Fitting a nanobody to a DUF4258 protein

How does a binder cover a surface where aromatic rings and greasy side chains lie among polar groups, without burying a charge or crowding a neighbour? That is the problem at this site on a DUF4258 domain-containing protein from the Terrabacteria group. Every structure and every effect on binding described here comes from computer prediction, not from measurement.

Target sequence: MQFRYSRHSLERQVLRELPPGMAEVVFSQADNHYYDSLTRALVAVKRMLFQGVERDVALTYLWNVEQEIICITIHPLKDGQKERRVQNERWTPYESESAL

Starting nanobody (VHH): EVQLVESGGGLVQTGGSLRLSCTASGSISSFILMGWYRQVPGTQYELVAGIFRGGNSFYEDSVKGRFTISRDNAKNTLYLQMNSLKPEDTGMYYCAGLNVKSISSSWGQGTQVTVSS

Modelled complex:
């Protein structure tokens, strides 16, 4: 399995300032994974330090028959953003987001 | 590596049904996500339906209400029930499983589905 970055993700300033391997960390150590019905892509989210602040960091990805993980975007979420996307059914979570 | 083998494809008329099966050489409970992809030659692969290990499933809009994904962990098998088939559903269907902790995936060789007018 290899990580590959789309051209769009390589043009983003956020990705170029990320520590090496952050996308793999978010992917493999995510707190949860989601399907995004709007983009038709998968999303991994991990609570972690981003530019000195603890944020939910989201990796939007696909995988393909060549066994590559294609990173489309990686960026921090705004407070409450993942919860709203699950509530409005845009995101389908791997584990249900419970009140607990 | 867990190997995946698809079966159940074939030729059907518009409005017909098919049930695809994907049998694994080992436990499918290790995959956080399993799904079905399809491709018409010369086009990109399209995620048709997926199911997370926790049971939540999702579908591409064009198949909602017609296709049902399910899994049987005891038989290490993933299913795709395809009803009300249309010529646009024609393609090679691949079963896939993703293990995010080991950063690995498994893909089958594909099974052809052809829907005639």
């Amino acid at each position: 399995m290899q990580f590959r970055y789309s051209r769009h993700s390589l043009e983003r300033q956020v990705l170029r300032e990320l520590p090496p391997g952050m996308a793999e960390v978010v992917f493999s150590q995510a707190d949860n994974h989601y399907y995004d019905s709007l983009t038709r892509a998968l999303v991994a989210v991990k609570r972690m330090l981003f530019q000195g602040v603890e944020r939910d960091v989201a990796l939007t990805y696909l995988w393909n028959v060549e066994q590559e993980i294609i990173c489309i975007t990686i960026h921090p979420l705004k407070d409450g953003q993942k919860e709203r996307r699950v509530q409005n059914e845009r995101w389908t979570p791997y584990e249900s987001e419970s009140a607990l | 590596e867990v190997q995946l083998v698809e079966s159940g494809g074939g030729l059907v008329q518009t409005g017909g049904s098919l049930r695809l099966s994907c049998t694994a050489s080992g436990s499918i409970s290790s995959f956080i996500l399993m799904g079905w992809y399809r491709q018409v030659p010369g086009t990109q692969y399209e995620l048709v339906a997926g199911i997370f290990r926790g049971g939540n499933s999702f579908y591409e809009d064009s198949v909602k209400g017609r296709f049902t994904i399910s899994r049987d962990n005891a038989k290490n098998t993933l299913y795709l029930q395809m009803n009300s088939l249309k010529p646009e559903d024609t393609g090679m269907y691949y079963c896939a499983g993703l293990n995010v902790k080991s950063i690995s995936s498994s893909w089958g060789q594909g099974t052809q589905v052809t829907v005639s007018s």

Residues are numbered sequentially along each chain, not by an antibody scheme. Each round mutates the reference, meaning the best binder so far, and is judged against it.

Q: Round 1 combines Phe52→Pro, Arg53→Thr and Phe58→Met in CDR2 with Leu98→Phe in CDR3. On the target, Phe52 touches His33, Tyr34, Pro93 and Tyr94; Arg53 hydrogen-bonds to Tyr94; Phe58 meets Tyr35 and Thr92; and Leu98 meets Phe27 and Trp63. Is the set worth making?

A: Probably not; binding is predicted to fall sharply. No reliable complex emerges. Losing the CDR2 rings may matter, but no single mutation can be blamed.

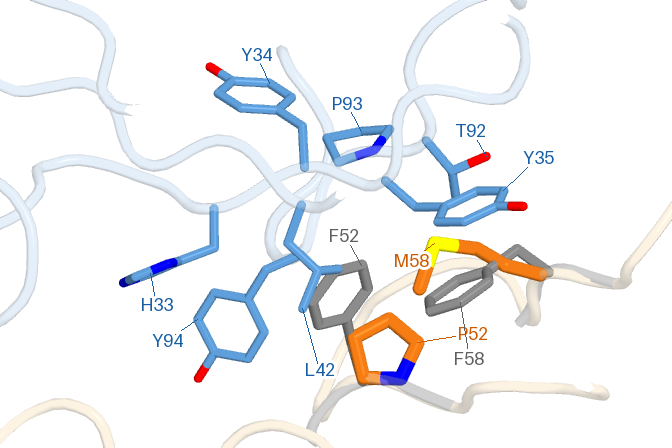
Phe52→Pro and Phe58→Met laid onto the earlier pose near target Tyr34, Tyr35 and Tyr94, with old side chains gray, new ones orange and target residues blue. Dashes in these pictures mark polar contacts in a single prediction; a bond that most other predictions lack is treated as absent in the text.

Q: Arg53 in CDR2 both lies against and hydrogen-bonds to the target's Tyr94. Is binding preserved with Arg53→Ser?

A: Preserved and improved, by prediction, so this becomes the reference. Serine keeps the hydrogen bond and gives up the packing. A short polar group evidently suffices here, though the contacts do not explain the gain.

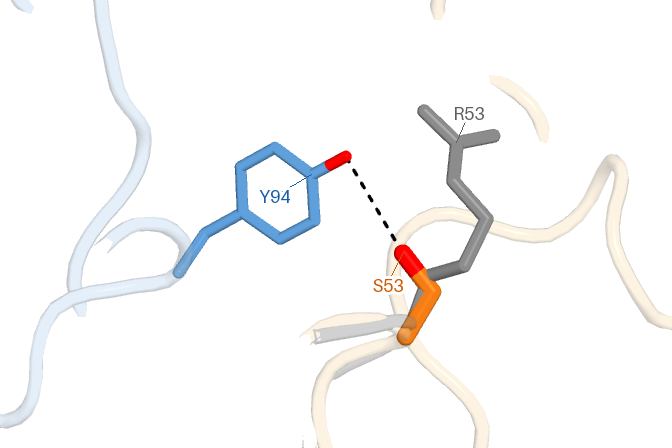
Arg53→Ser beside target Tyr94.

Q: Phe58 in CDR2 rests on the target's Tyr35 and Thr92. Does Phe58→Ile give better affinity than the reference has?

A: No, predicted affinity is poorer. Isoleucine reaches the same partners, but contacts shift elsewhere, and Ser53 loses its bond to target Tyr94. A branched chain may support CDR2 less well than a flat ring.

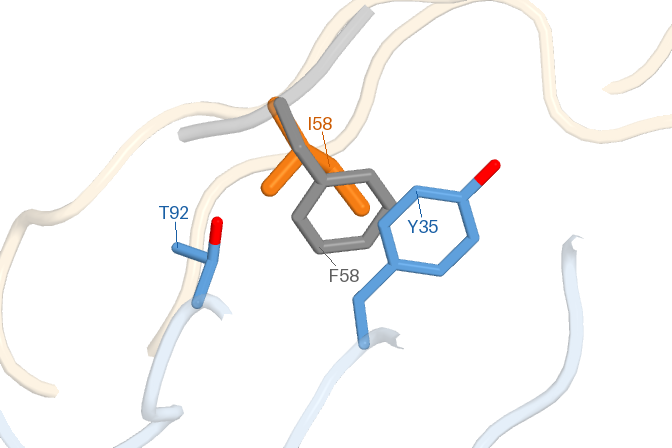
Phe58→Ile beside target Tyr35 and Thr92.

Q: Ser105 in CDR3 only grazes the target's Met1 and Gln67. Is Ser105→Phe worth it?

A: Probably not; binding is expected to fall. The ring packs against target Met1, Trp63, Gln67 and Glu68, so added contact is no guarantee. A wholly nonpolar ring may suit this partly polar patch poorly.

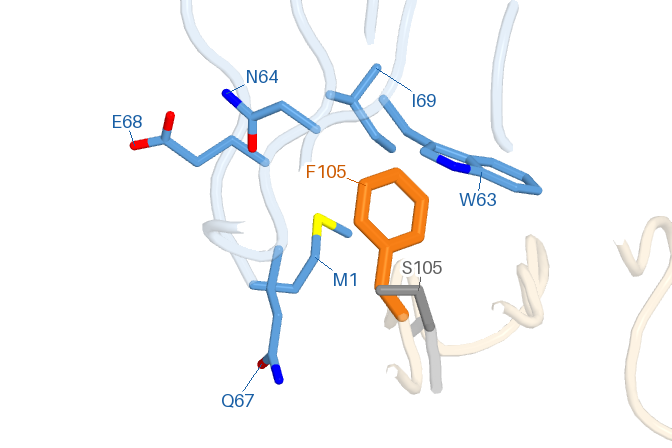
Ser105→Phe among target Met1, Trp63, Gln67 and Glu68.

Q: Ser104 in CDR3 just brushes the target's Met1. Does binding survive Ser104→Thr?

A: Yes, it is predicted to be essentially preserved, and the reference stands. Threonine keeps a hydroxyl and makes the same faint contact. A new hydrogen bond from framework Tyr37 to target Trp63 brings no evident benefit.

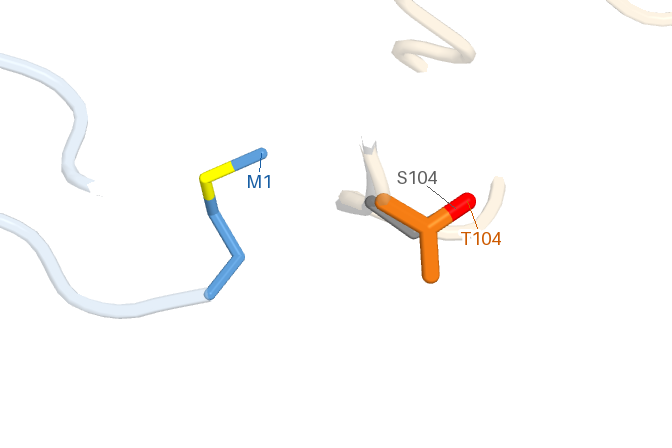
Ser104→Thr near target Met1.

Q: Ala96, at the base of CDR3, sits against the target's Trp63. Does Ala96→Pro raise affinity?

A: No, computed affinity is lower. Proline still meets Trp63, but the binder's Val100, Ile103 and Trp107 lose contact with target His33, Ser28 and Trp63, respectively. Its constrained backbone plausibly alters how the loop lies.

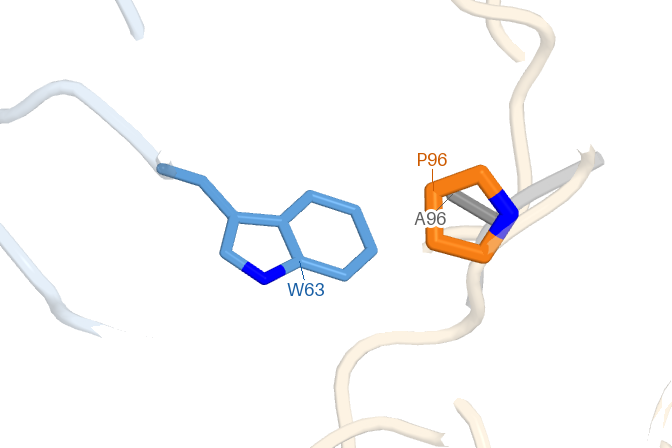
Ala96→Pro against target Trp63.

Q: What about Ser105→His, replacing the serine that skims the target's Met1 and Gln67? Is it worth making?

A: Not for binding; no change is expected, and serine stays. Histidine packs on target Met1, Trp63 and Gln67 and hydrogen-bonds to Trp63 and the Gln67 backbone. These bonds may be why it fares better than phenylalanine, while lost contacts with target Tyr35 and Thr92 may offset any gain.

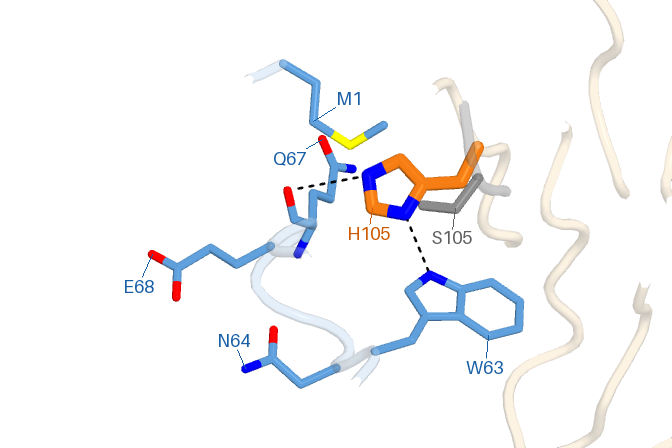
Ser105→His near target Met1, Trp63 and Gln67.

Q: Leu33 in CDR1 nestles against the target's Leu42 and Trp63. Is binding retained with Leu33→Lys?

A: No, it is predicted to be greatly reduced. The binder finds no dependable position, probably because a charged amine is costly to bury between hydrophobic partners.

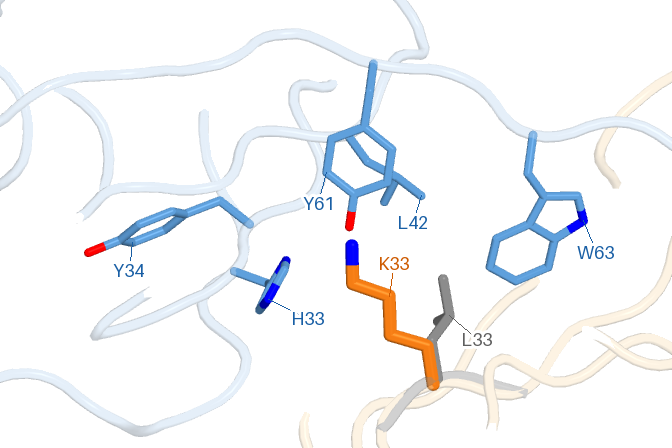
Leu33→Lys laid onto the earlier pose near target Leu42 and Trp63.

Q: Ile32 in CDR1 contacts the target's His33 and Tyr94. Does Ile32→Phe give better affinity?

A: Yes, better affinity is predicted, and this is the new reference. Phenylalanine keeps both partners, and framework Glu60 now packs against target Arg40. A broad aromatic face likely fits the target's rings better than isoleucine does.

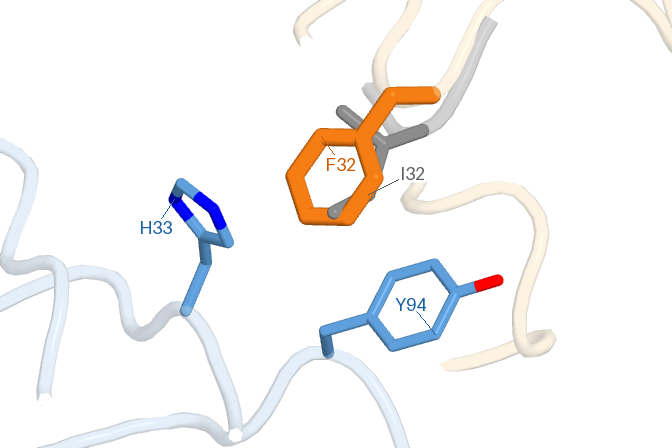
Ile32→Phe beside target His33 and Tyr94.

Q: Consider Phe58→Val, at the ring that covers the target's Tyr35 and Thr92. Is it worth it?

A: Probably not; a large drop in binding is predicted. Valine reaches only Tyr35, the binder shifts, and its Phe52 leaves target His33, Tyr34 and Pro93. A new salt bridge from binder Asp61 to target Arg40 does not compensate. The decline from phenylalanine to isoleucine to valine suggests that size matters here.

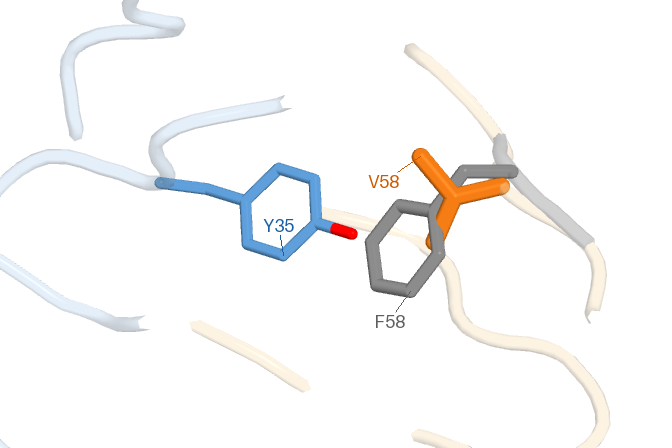
Phe58→Val near target Tyr35, with the old binder laid onto the new pose.

Q: Round 11 joins Leu33→Met, Ser53→Arg, Leu98→Asn and Val100→Leu, spanning all three CDRs. On the target, Leu33 touches Leu42 and Trp63, Ser53 bonds to Tyr94, Leu98 meets Trp63, and Val100 meets Phe27 and His33. Is binding preserved?

A: Preserved and improved in the prediction, and all four pass into the reference. Met33 keeps target Leu42 but leaves Trp63, Arg53 again bonds to and packs on Tyr94, and Asn98 and Leu100 keep their predecessors' partners. The larger Leu100 may fill its space better, but no mutation can be credited alone. Arginine's return shows that serine is not essential at 53.

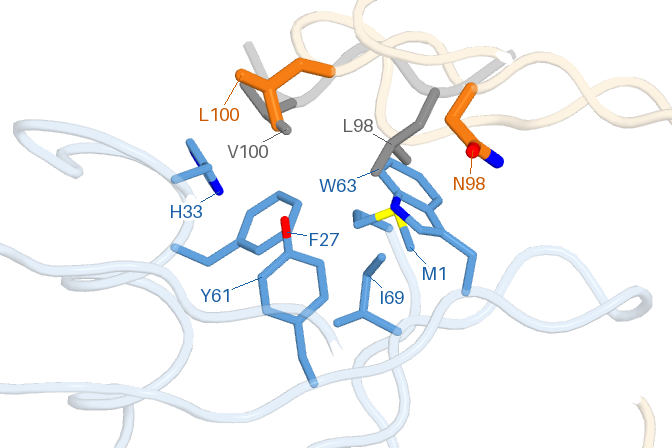
Val100→Leu and Leu98→Asn near target Phe27, His33 and Trp63.

Q: Met33 in CDR1 now leans on the target's Leu42. Does Met33→Ala improve affinity?

A: No, predicted affinity is far poorer. No credible complex forms, and a methyl group is probably too short to reach Leu42. Together with the lysine result, this suggests a need for both bulk and nonpolar character.

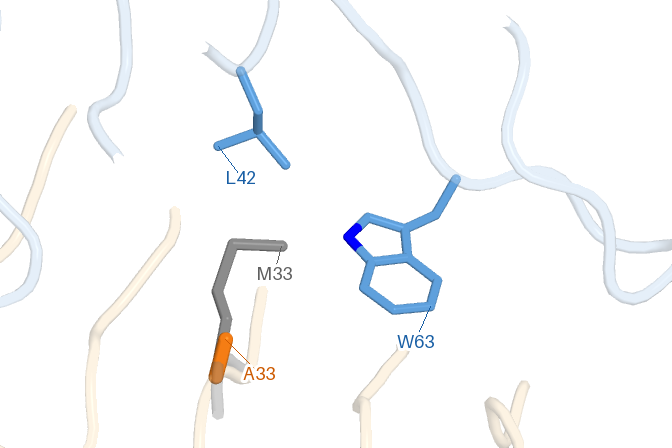
Met33→Ala laid onto the earlier pose near target Leu42 and Trp63.

Q: Ile103 in CDR3 packs among the target's Met1, Phe27, Trp63 and Ile69. Is Ile103→Thr worthwhile?

A: Not for binding; little change is expected, and isoleucine stays. Threonine makes no lasting target contact, while the backbone of binder Asn99 gains a hydrogen bond to target Trp63. That bond may compensate, or the isoleucine may contribute less than its contacts imply.

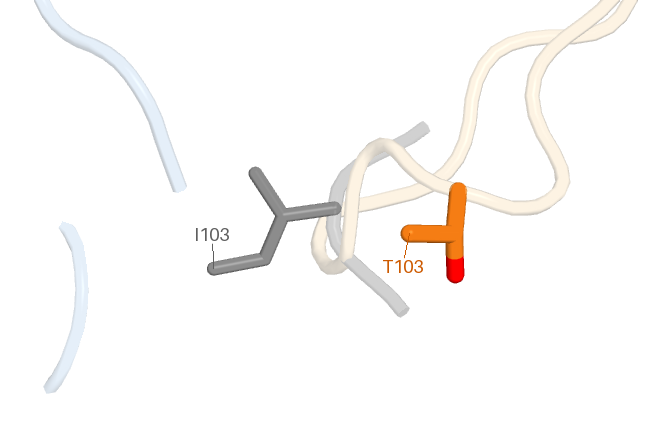
Ile103→Thr, with the old binder laid onto the new pose and no target residue close enough to draw.

Q: Phe52 in CDR2 is surrounded by the target's Tyr34, Tyr35, Leu42, Thr92, Pro93 and Tyr94. Does binding hold with Phe52→Glu?

A: No, it is predicted to be much reduced, with no trustworthy docking. The likely cause is trading a well-packed ring for a carboxylate that prefers water to this largely nonpolar pocket.

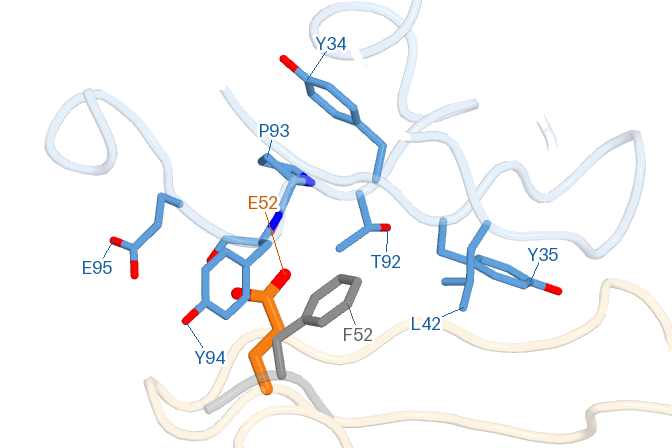
Phe52→Glu laid onto the earlier pose among target Tyr34, Tyr35, Leu42, Pro93 and Tyr94.

Q: Round 15 makes Ser57→Lys in CDR2 and Asn98→Leu, Ile103→Leu and Ser105→Thr in CDR3. On the target, Ser57 grazes Thr92; Asn98 meets Trp63; Ile103 touches Met1, Phe27, Trp63 and Ile69; and the Ser105 backbone hydrogen-bonds to Gln67. Is affinity better?

A: No, computed affinity is far poorer. Lys57 remains peripheral, Leu98 adds target Ile69, Leu103 keeps only Met1 and Phe27, and Thr105 packs on Trp63 without the Gln67 bond. Repacking around Trp63 may be unfavourable, but the individual effects cannot be separated.

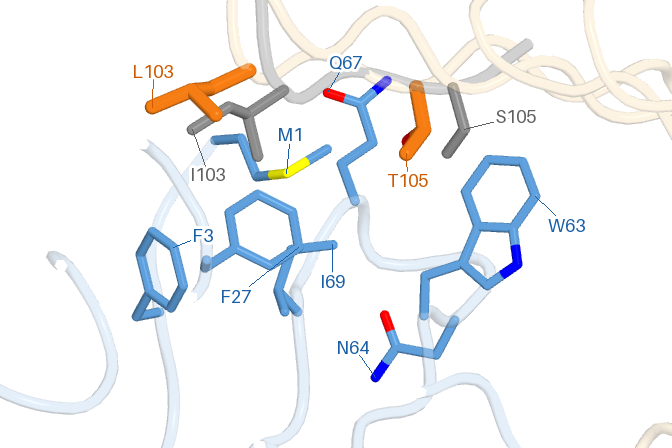
Ile103→Leu and Ser105→Thr near target Met1, Phe27, Trp63 and Gln67.

Q: Ser104 in CDR3 now lightly touches the target's Trp63 and Gln67. Is Ser104→Val worth trying?

A: Probably not; binding is predicted to fall steeply. Valine holds no steady contact, and binder Phe52 loses target Leu42, although Met33 and Ala96 gain Trp63. Similarly shaped threonine is tolerated in an earlier reference, so the hydroxyl may matter, but the contacts do not explain so large a loss.

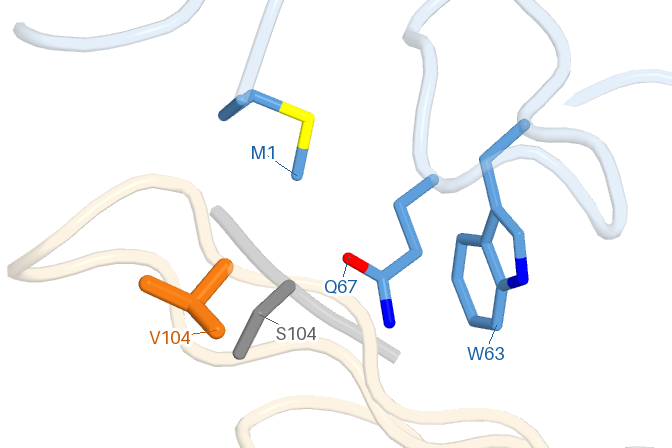
Ser104→Val near target Met1, Trp63 and Gln67.

Q: Asn98 in CDR3 lies against the target's Trp63. Is binding preserved with Asn98→Asp?

A: No, a severe reduction is predicted, and no convincing complex is found. The shape hardly changes, and both leucine and asparagine can occupy this spot, so negative charge against the tryptophan ring is the likely problem.

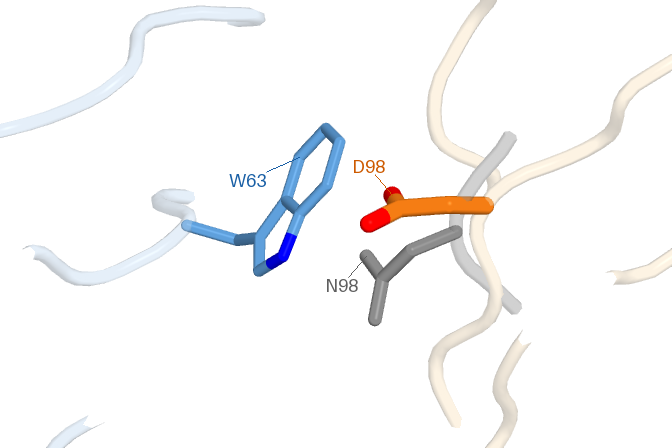
Asn98→Asp laid onto the earlier pose beside target Trp63.

Q: Round 18 pairs Arg53→Val and Phe58→Met in CDR2 with Ser104→Ile and Ser105→Thr in CDR3. On the target, Arg53 bonds to Tyr94, Phe58 covers Tyr35 and Thr92, Ser104 brushes Trp63 and Gln67, and the Ser105 backbone bonds to Gln67. Does affinity rise?

A: No, it is expected to be far poorer. The model cannot place the binder with confidence. Removing the ring at 58 and the hydroxyl at 104 echoes earlier losses, and valine has no side-chain group to bond with Tyr94, but no one cause is isolated.

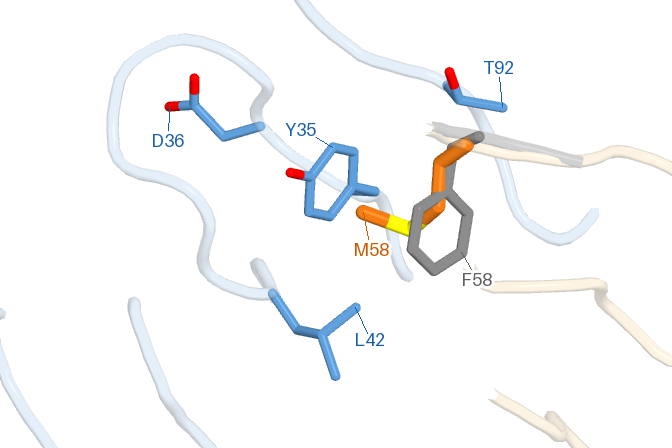
Phe58→Met laid onto the earlier pose near target Tyr35 and Thr92.

Q: Asn56 in CDR2 hydrogen-bonds to the backbone of the target's Pro93. Is Asn56→Trp worth it?

A: Probably not; binding is predicted to drop heavily, and no reliable arrangement appears. The bulky indole may both break that bond and crowd the target's surface.

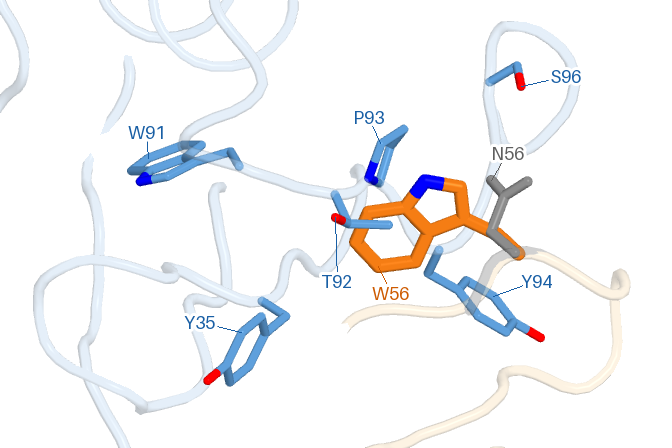
Asn56→Trp laid onto the earlier pose near target Thr92, Pro93 and Tyr94.

The best design overall comes from round 11. It differs from the start by Ile32→Phe, Leu33→Met, Leu98→Asn and Val100→Leu, with Arg53 restored. Its interface is modelled with confidence, and it is predicted to bind far better than the start.

Final nanobody: EVQLVESGGGLVQTGGSLRLSCTASGSISSFFMMGWYRQVPGTQYELVAGIFRGGNSFYEDSVKGRFTISRDNAKNTLYLQMNSLKPEDTGMYYCAGNNLKSISSSWGQGTQVTVSS

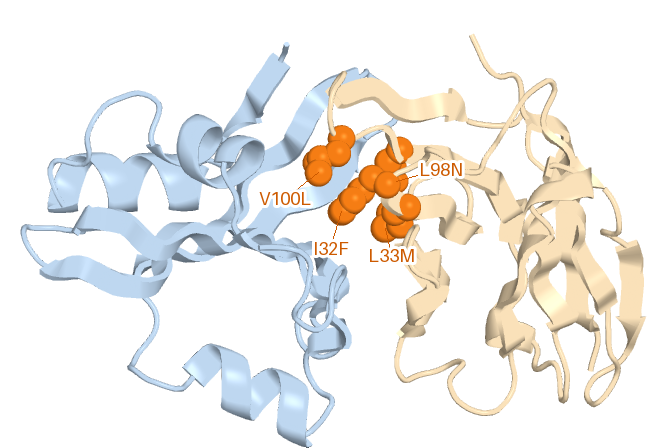
The whole final complex, with the target pale blue, the binder pale orange and side chains that differ from the start as orange spheres.

For this target, the predictions favor aromatic rings at binder positions 32, 52 and 58: Phe32 against target His33, Trp63 and Tyr94, Phe52 in the pocket lined by Tyr34, Tyr35, Leu42 and Pro93, and Phe58 over Tyr35 and Thr92. They favor a sizeable nonpolar chain at 33, facing target Leu42, and an uncharged one at 98, facing Trp63. Leu100 covers target Phe27 and His33, though its benefit is seen only in combination.

Among polar contacts, they favor serine or arginine at 53 to bond with target Tyr94, and asparagine at 56 for the Pro93 backbone. The framework adds a salt bridge from Glu60 to target Arg40 and packing through Tyr45, Leu47 and Trp107, none of them tested by mutation. Position 103 tolerates threonine, 104 does best with a small hydroxyl side chain, and 105 gains nothing from a ring.

The predictions argue against charge at 33, 52 or 98, shrinking 33 or 58, proline at 96, valine at 104 and tryptophan at 56.